# Designing a minibinder against a DUF4242 domain-containing protein

The target was a DUF4242 domain-containing protein: MQTFVIRRRSAWASGQELEQAAARSRRIGDEEMADQVRWIRSYVLAEPDGRLGTLCVYQASDPAALQDHAHRVGMPANEIVPVTQTVVIRDDP

The starting binder had this sequence: QNYIYSPEQARRYLEVMTRIFKERKAEGMTEQQRRHMLDNFASMKENYEYTPEQLAVIEAMERELRS

In silico complex, binder last:
């Protein structure tokens, strides 16, 4: 599986809406698509418009699987970028 | 532009996006969903190498979304 980053800009009006989407994302990835997608982590971002976005890190069989996953969850996946190299200086805080 | 995805990856991506287009159209598409799908199709043409036949399919879906 390859590693990808997904930028989901201004997708949520509130932390509650995002938490509900995250629960669906985890369930669908683990229960329906475990052989195609593996959610690694996300950073929740304060967008300039006051909404919330994310920068998500996934492993996936290909970017088509990430589109399918996002569709089932009901969230955007306009900006899927493959990771060619990972440089780790420190673990996440 | 050098395309970073294989022809097989491009084909699978178009297959999935076509299915999503048909499902969203059948359910009724919100204005936000329409905008996101148009953005996805534009990105596909930049990031994947498609045959003329595949481009025609993408462009037909774009025309329907704009109409």

Every structure and outcome described here was predicted by computer rather than measured.

## The binder's two helices

As a result of changing the binder's glutamine 9 to valine and asparagine 40 to phenylalanine, predicted affinity fell sharply. Gln9, in the first helix, had only grazed the target, while Asn40, in the second, had hydrogen-bonded to target Gln67 and rested against target Asn78. The variant could not be placed reliably. Phenylalanine cannot supply that hydrogen bond, but either substitution could have been responsible.

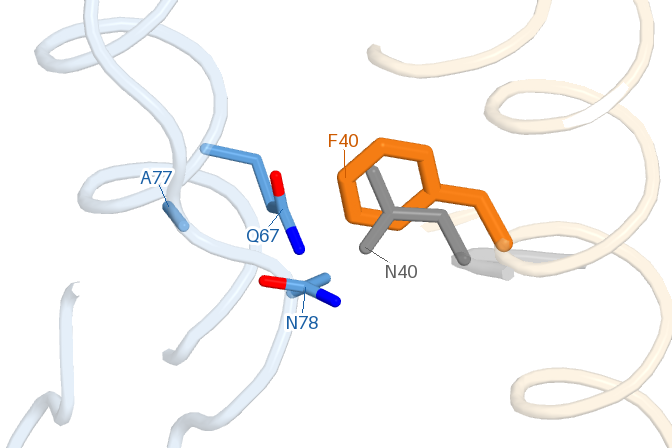
Binder asparagine 40 (gray) to phenylalanine (orange), with target Gln67, Ala77 and Asn78 in blue. These views use one predicted model apiece and draw its polar contacts as dashes; a bond that most other predictions lack is treated as absent in the text.

The next design changed isoleucine 4, arginine 12 and arginine 24 to methionine on the binder; computed affinity dropped far below the running best. Ile4 had touched target Pro82, Arg12 had formed a salt bridge with target Asp62, and Arg24 had hydrogen-bonded to target His71. No dependable pose emerged, perhaps because methionine offers arginine's flexibility without its charge or hydrogen-bond donors.

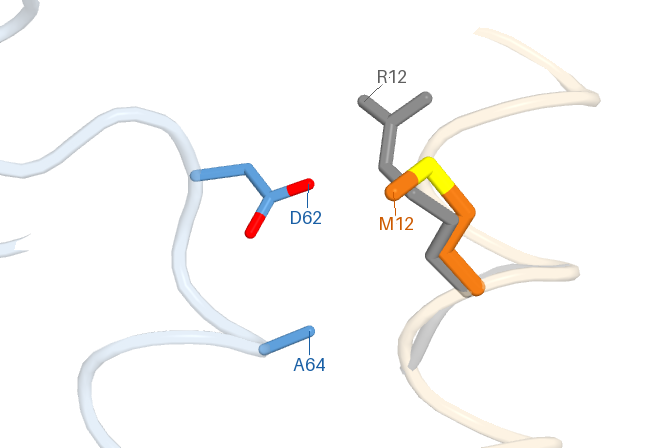
Binder arginine 12 to methionine, overlaid on the earlier pose beside target Asp62 and Ala64.

Predicted affinity after changing binder glutamine 9 to tyrosine, isoleucine 20 to glutamine and arginine 24 to histidine was greatly reduced. Ile20 had lain against Gln67 and His71 on the target's helix, with Arg24 also reaching His71. Making this patch less hydrophobic may have hurt, although the variant's placement was too uncertain to tell.

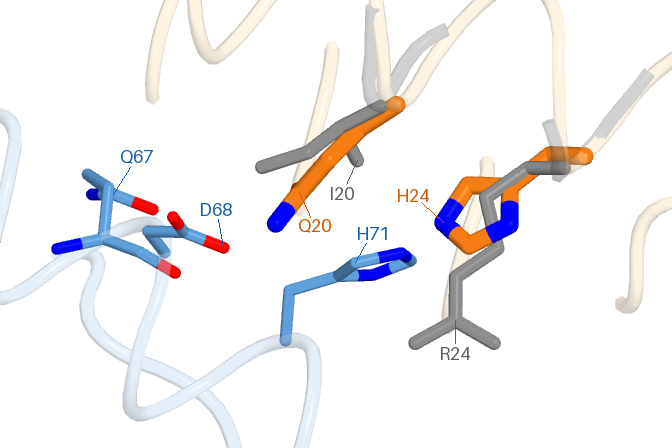
Binder isoleucine 20 to glutamine and arginine 24 to histidine, overlaid on the earlier pose with target Gln67, Asp68 and His71.

The design with lysine 22 to arginine and asparagine 40 to glutamine had lower predicted affinity. Binder position 22 made no lasting contact in either form. Gln40 kept the amide but added a methylene group, and it merely brushed target Gln67, Ala77 and Asn78. The lost hydrogen bond to Gln67 was a plausible cause. The starting design remained the running best.

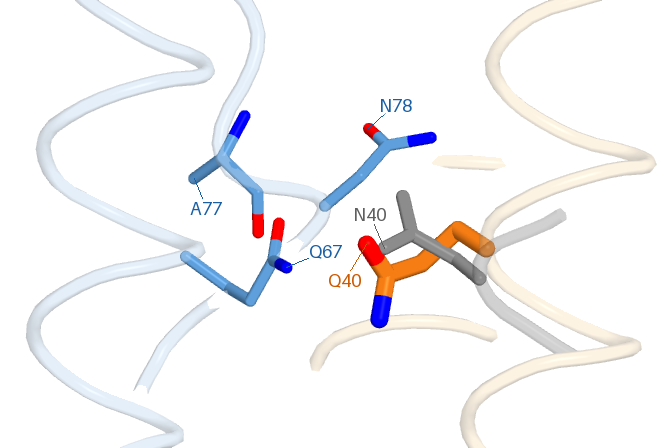
Binder asparagine 40 to glutamine, with target Gln67, Ala77 and Asn78.

## Target Pro63 and the stretch from Pro76 to Asn78

With binder tyrosine 48 changed to phenylalanine, predicted binding was enhanced, and this design became the running best. The loop residue Tyr48 had scarcely reached target Pro63, whereas Phe48 settled against it. Binder Tyr5 also gained contact with target Phe4. Removing the hydroxyl probably let the ring sit more comfortably on proline's nonpolar surface.

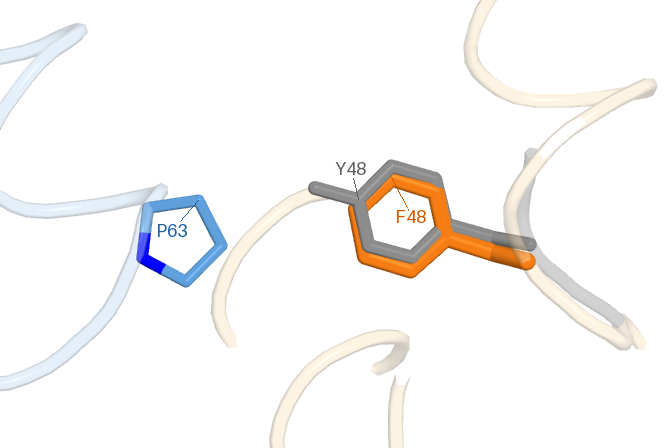
Binder tyrosine 48 to phenylalanine, beside target Pro63.

Under the binder substitutions glutamine 9 to glutamate, histidine 36 to tyrosine and asparagine 40 to glutamine, the modelled interface became stronger, and all three were carried forward. His36 had rested on target Pro76 alone. Tyr36 covered target Pro76, Ala77 and Asn78 and hydrogen-bonded to Gln67 and the Ala77 backbone. Binder Gln40 bonded to target Gln67 and the Asn78 backbone, while Glu9 only skimmed target Asp62.

Elsewhere, binder Tyr3 gained contact with target Pro82, although binder Tyr5 left target Phe4 and binder Asp39 lost a hydrogen bond to target Asn78. Gln40 had earlier been part of a weaker design, so its value may have depended on having Tyr36 one helical turn away.

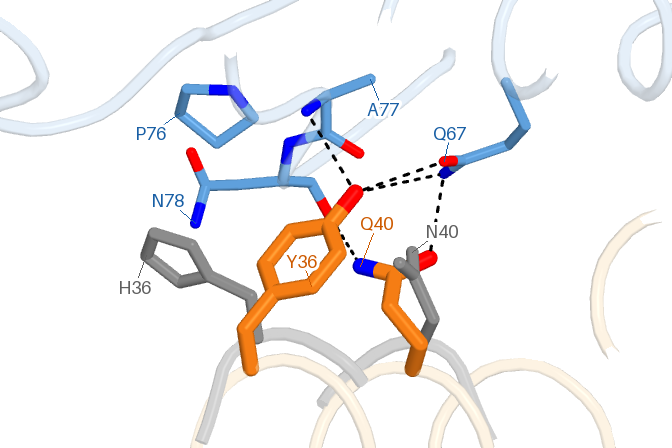
Binder histidine 36 to tyrosine and asparagine 40 to glutamine, with target Gln67, Pro76, Ala77 and Asn78.

## The binder's opening loop and the surface around target Asp62

As a result of changing binder isoleucine 4 to leucine, predicted affinity decreased steeply. In the running best, Ile4 no longer held a steady contact with the target, and Leu4 made none either. The contacts did not explain this loss.

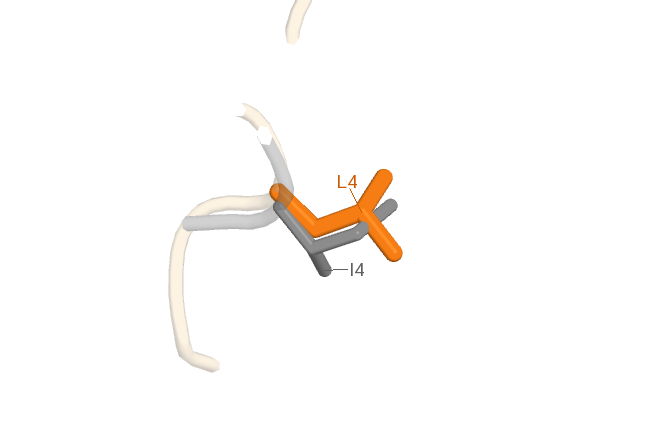
Binder isoleucine 4 to leucine, with no target residue near enough to draw.

Another design changed arginine 12 to glutamine on the binder; expected affinity fell well below the running best. Arg12 had paired with target Asp62, and the variant had no trustworthy pose. Glutamine is polar but shorter and neutral, so this single substitution suggested that the position needed charge, reach or both.

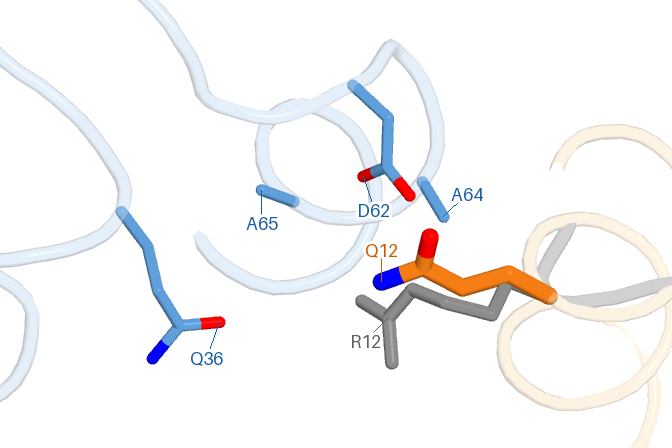
Binder arginine 12 to glutamine, overlaid on the earlier pose with target Gln36, Asp62, Ala64 and Ala65.

Computed affinity after changing binder glutamate 9 to phenylalanine was much reduced, and the binder's placement became uncertain. Glu9 had made only a glancing contact with target Asp62, too little to account for the drop. A bulky hydrophobic ring may have fitted poorly at this polar edge.

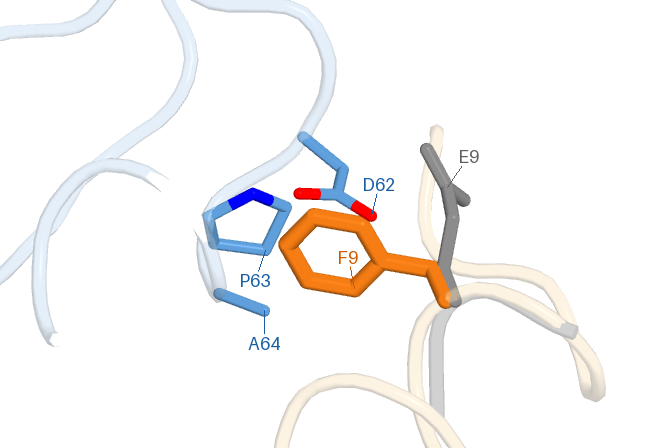
Binder glutamate 9 to phenylalanine, overlaid on the earlier pose with target Asp62, Pro63 and Ala64.

The design with tyrosine 5 to tryptophan, arginine 12 to glutamate and tyrosine 13 to threonine had far lower predicted affinity. Binder Tyr5 had spanned target Pro63 and Pro82, and binder Tyr13 had covered target Pro63, Ala64 and Gln67, hydrogen-bonding to the last. No reliable complex was found. Reversing the charge opposite target Asp62, enlarging one ring and removing another could each have contributed.

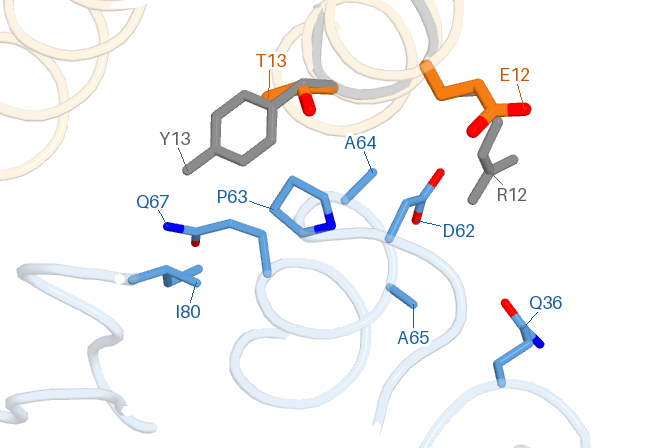
Binder tyrosine 13 to threonine and arginine 12 to glutamate, overlaid on the earlier pose near target Asp62, Pro63, Ala64 and Gln67.

## Around target Asp68 and His71

With binder serine 6 changed to threonine and arginine 24 to tyrosine, predicted binding was enhanced, and both substitutions joined the running best. Neither residue at position 6 engaged the target steadily. Arg24 had by now only grazed target His71, whereas Tyr24 lay against it, and binder Val16 gained contact with target Gln67. Packing between the two rings was a likely benefit, though it was not tested apart from Thr6.

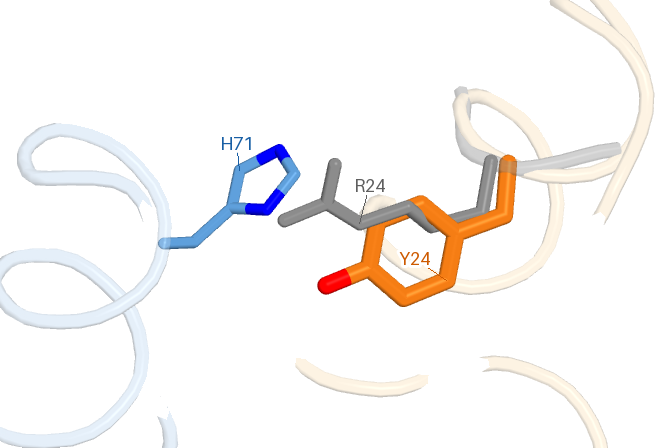
Binder arginine 24 to tyrosine, beside target His71.

Under the binder substitution arginine 19 to lysine, the modelled interface became neither clearly stronger nor weaker, and Arg19 was retained. It had formed a salt bridge with target Asp68, while Lys19 found no steady partner. That bridge apparently contributed little, or a nearby positive charge was enough.

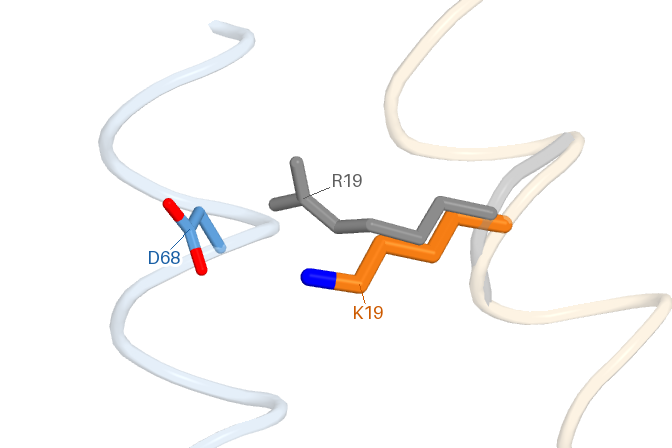
Binder arginine 19 to lysine, beside target Asp68.

As a result of reverting binder tyrosine 24 to arginine and tyrosine 36 to histidine, predicted affinity decreased greatly. Arg24 hardly reached target His71. His36 still touched target Pro76 and made a hydrogen bond to Asn78, but lacked tyrosine's bonds to target Gln67 and Ala77. Binder Val16 also lost contact with Gln67. The result supported the two tyrosines as a pair without separating their contributions.

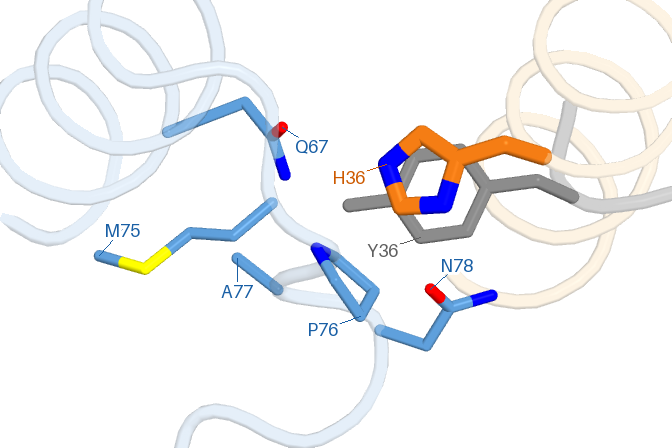
Binder tyrosine 36 to histidine, with target Gln67, Met75, Pro76, Ala77 and Asn78.

## The aromatic side chains along the target's helix

A further design changed tyrosine 13 to phenylalanine on the binder; predicted affinity decreased relative to the running best. The ring still covered target Pro63, Ala64 and Gln67, but the hydrogen bond to Gln67 disappeared, as did one from binder Gln40 to the backbone of target Ala77. The same substitution had helped at binder position 48; here the hydroxyl had a bonding partner, which probably made it worth keeping.

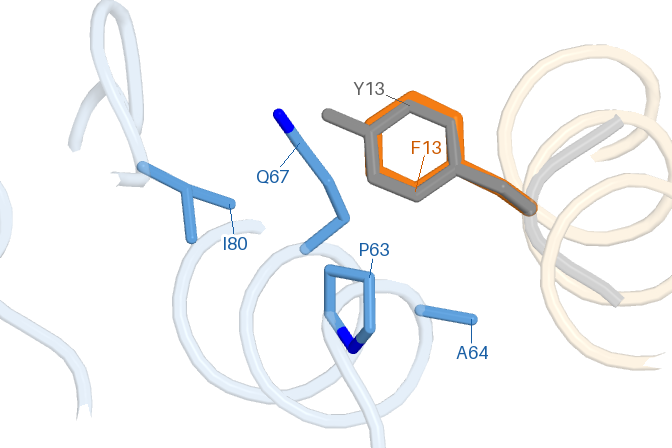
Binder tyrosine 13 to phenylalanine, with target Pro63, Ala64, Gln67 and Ile80.

Expected affinity after changing binder tyrosine 13 to isoleucine was severely reduced, and no convincing pose remained. Isoleucine lacks both the hydroxyl that had bonded to target Gln67 and the flat ring that had lain over target Pro63 and Ala64. Since phenylalanine had cost less, aromatic shape seemed to matter beyond hydrophobicity alone.

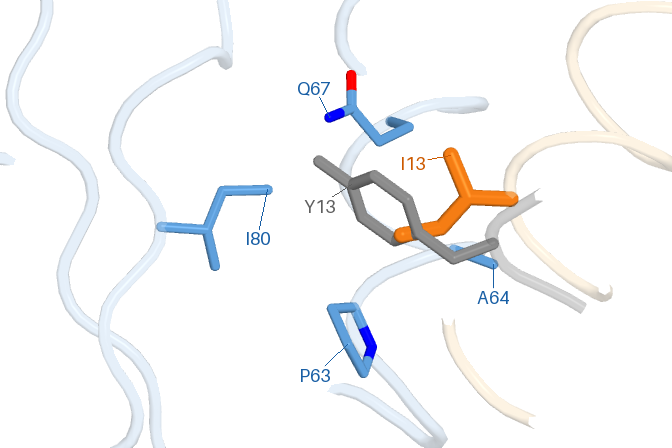
Binder tyrosine 13 to isoleucine, with target Pro63, Ala64, Gln67 and Ile80.

The design with both arginine 12 and tyrosine 13 changed to phenylalanine had much lower computed affinity and could not be positioned with confidence. The new binder side chains could supply neither the salt bridge to target Asp62 nor the hydrogen bond to target Gln67. The loss exceeded that from Phe13 alone, again pointing to a role for Arg12.

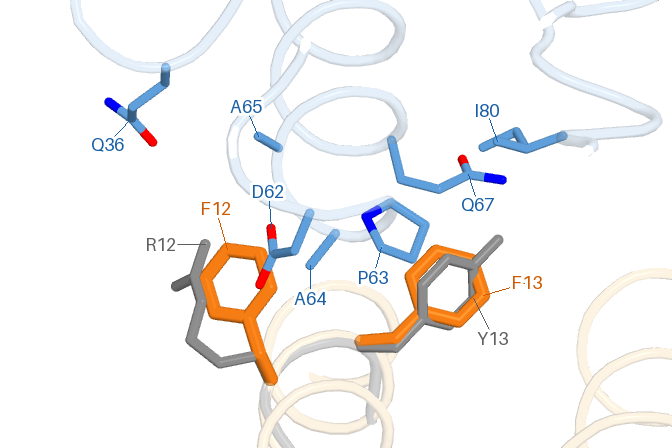
Binder arginine 12 and tyrosine 13 to phenylalanine, overlaid on the earlier pose near target Asp62, Pro63, Ala64 and Gln67.

With binder tyrosine 36 changed to leucine, predicted binding was greatly reduced. Leu36 lay against target Gly74, Met75 and Pro76 without tyrosine's hydrogen bonds, and the binder shifted. Its Tyr5 left target Pro63 and Pro82, its Tyr13 lost the bond to target Gln67, and its Arg19 approached the like charge of target Arg72. New contacts from binder Glu9 to target Pro63 and binder Met17 to target His71 did not compensate. Tyr36 appeared to help hold the whole binder in register.

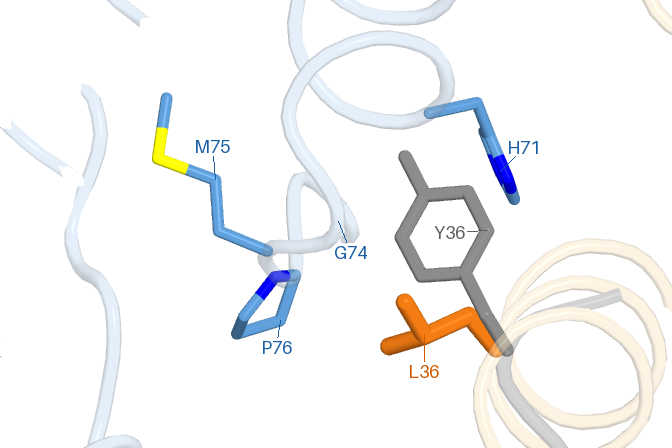
Binder tyrosine 36 to leucine, with the old binder overlaid on the new pose near target His71, Gly74, Met75 and Pro76.

Under the binder substitutions arginine 12 to methionine, valine 16 to aspartate and tyrosine 36 to phenylalanine, the modelled interface became far weaker. The binder adopted a different pose, with Met12 and Asp16 disengaged and Phe36 on target Pro63, Ala64 and Gln67. Val16 had sat against target Ala64, Gln67 and Asp68, so an aspartate there may have been repelled, though the lost salt bridge and hydroxyl were also possible causes.

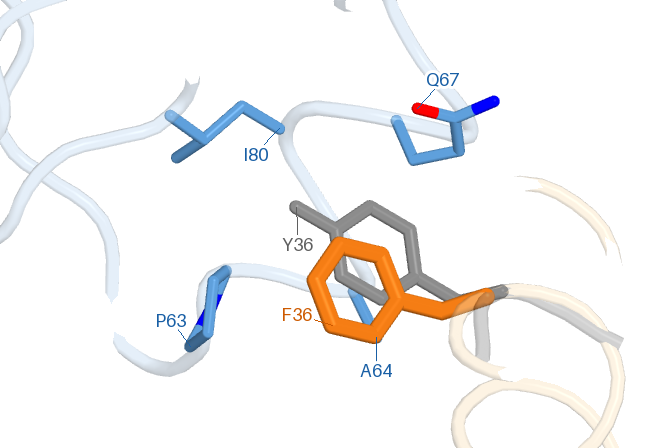
Binder tyrosine 36 to phenylalanine, with the old binder overlaid on the new pose near target Pro63, Ala64, Gln67 and Ile80.

As a result of changing binder glutamate 23 to asparagine and tyrosine 24 to alanine, predicted affinity fell sharply. Both original residues had engaged target His71, Glu23 through a hydrogen bond and Tyr24 through packing. The shorter replacements may have been unable to reach it, but the pose was too uncertain to confirm this.

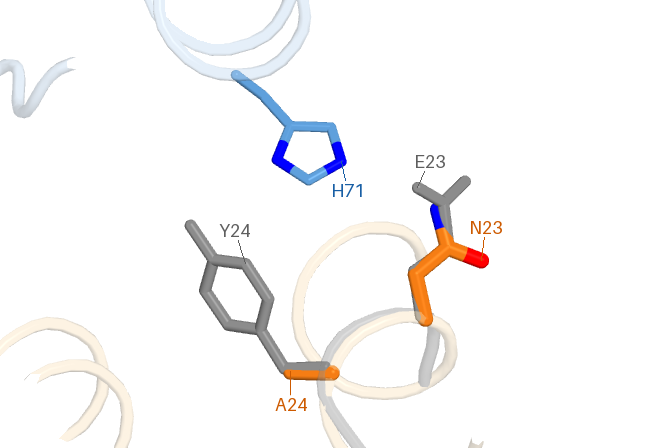
Binder glutamate 23 to asparagine and tyrosine 24 to alanine, overlaid on the earlier pose beside target His71.

## The interface as a whole

The best design overall had this sequence: QNYIYTPEEARRYLEVMTRIFKEYKAEGMTEQQRRYMLDQFASMKENFEYTPEQLAVIEAMERELRS

It carried serine 6 to threonine, glutamine 9 to glutamate, arginine 24 to tyrosine, histidine 36 to tyrosine, asparagine 40 to glutamine and tyrosine 48 to phenylalanine. Its interface was modelled with confidence, and its predicted binding was far better than that of the starting design.

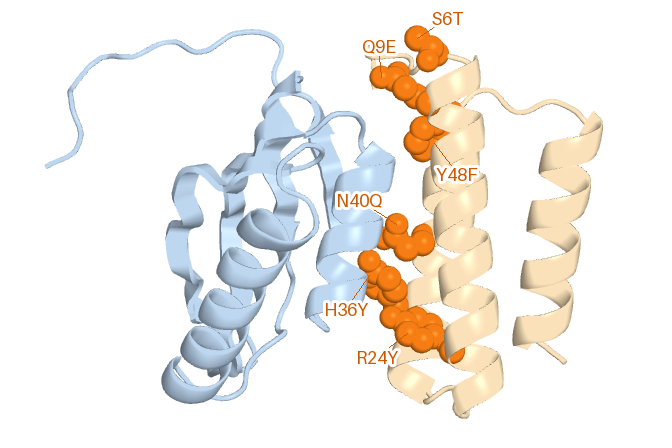
The final complex, with the target in pale blue, the binder in pale orange and side chains that differ from the start as orange spheres.

The predictions favored a binder that surrounded target Gln67 with both packing and hydrogen bonds. Tyrosines at binder positions 13 and 36 supplied both, the first lying on the target's helix and the second on its Pro76 and Ala77 loop. Alongside Tyr36, a glutamine at binder position 40 bonded to Gln67 and the target's backbone.

Around that center, the predictions favored arginine at binder position 12 opposite target Asp62, and phenylalanine over tyrosine at position 48 against target Pro63. The best design also placed its Tyr3 and Tyr5 on target Pro82, its nonpolar Val16, Met17 and Ile20 along the target's helix, and its Glu23 and Tyr24 at target His71. Binder position 19 accepted either arginine or lysine.

The predictions disfavored removing the charge at binder position 12, dropping the hydroxyl at 13, replacing the ring at 13 or 36 with an aliphatic side chain, and shortening 23 and 24 together. They also disfavored phenylalanine at 9 and leucine at 4, so a position with little target contact was not necessarily free to change.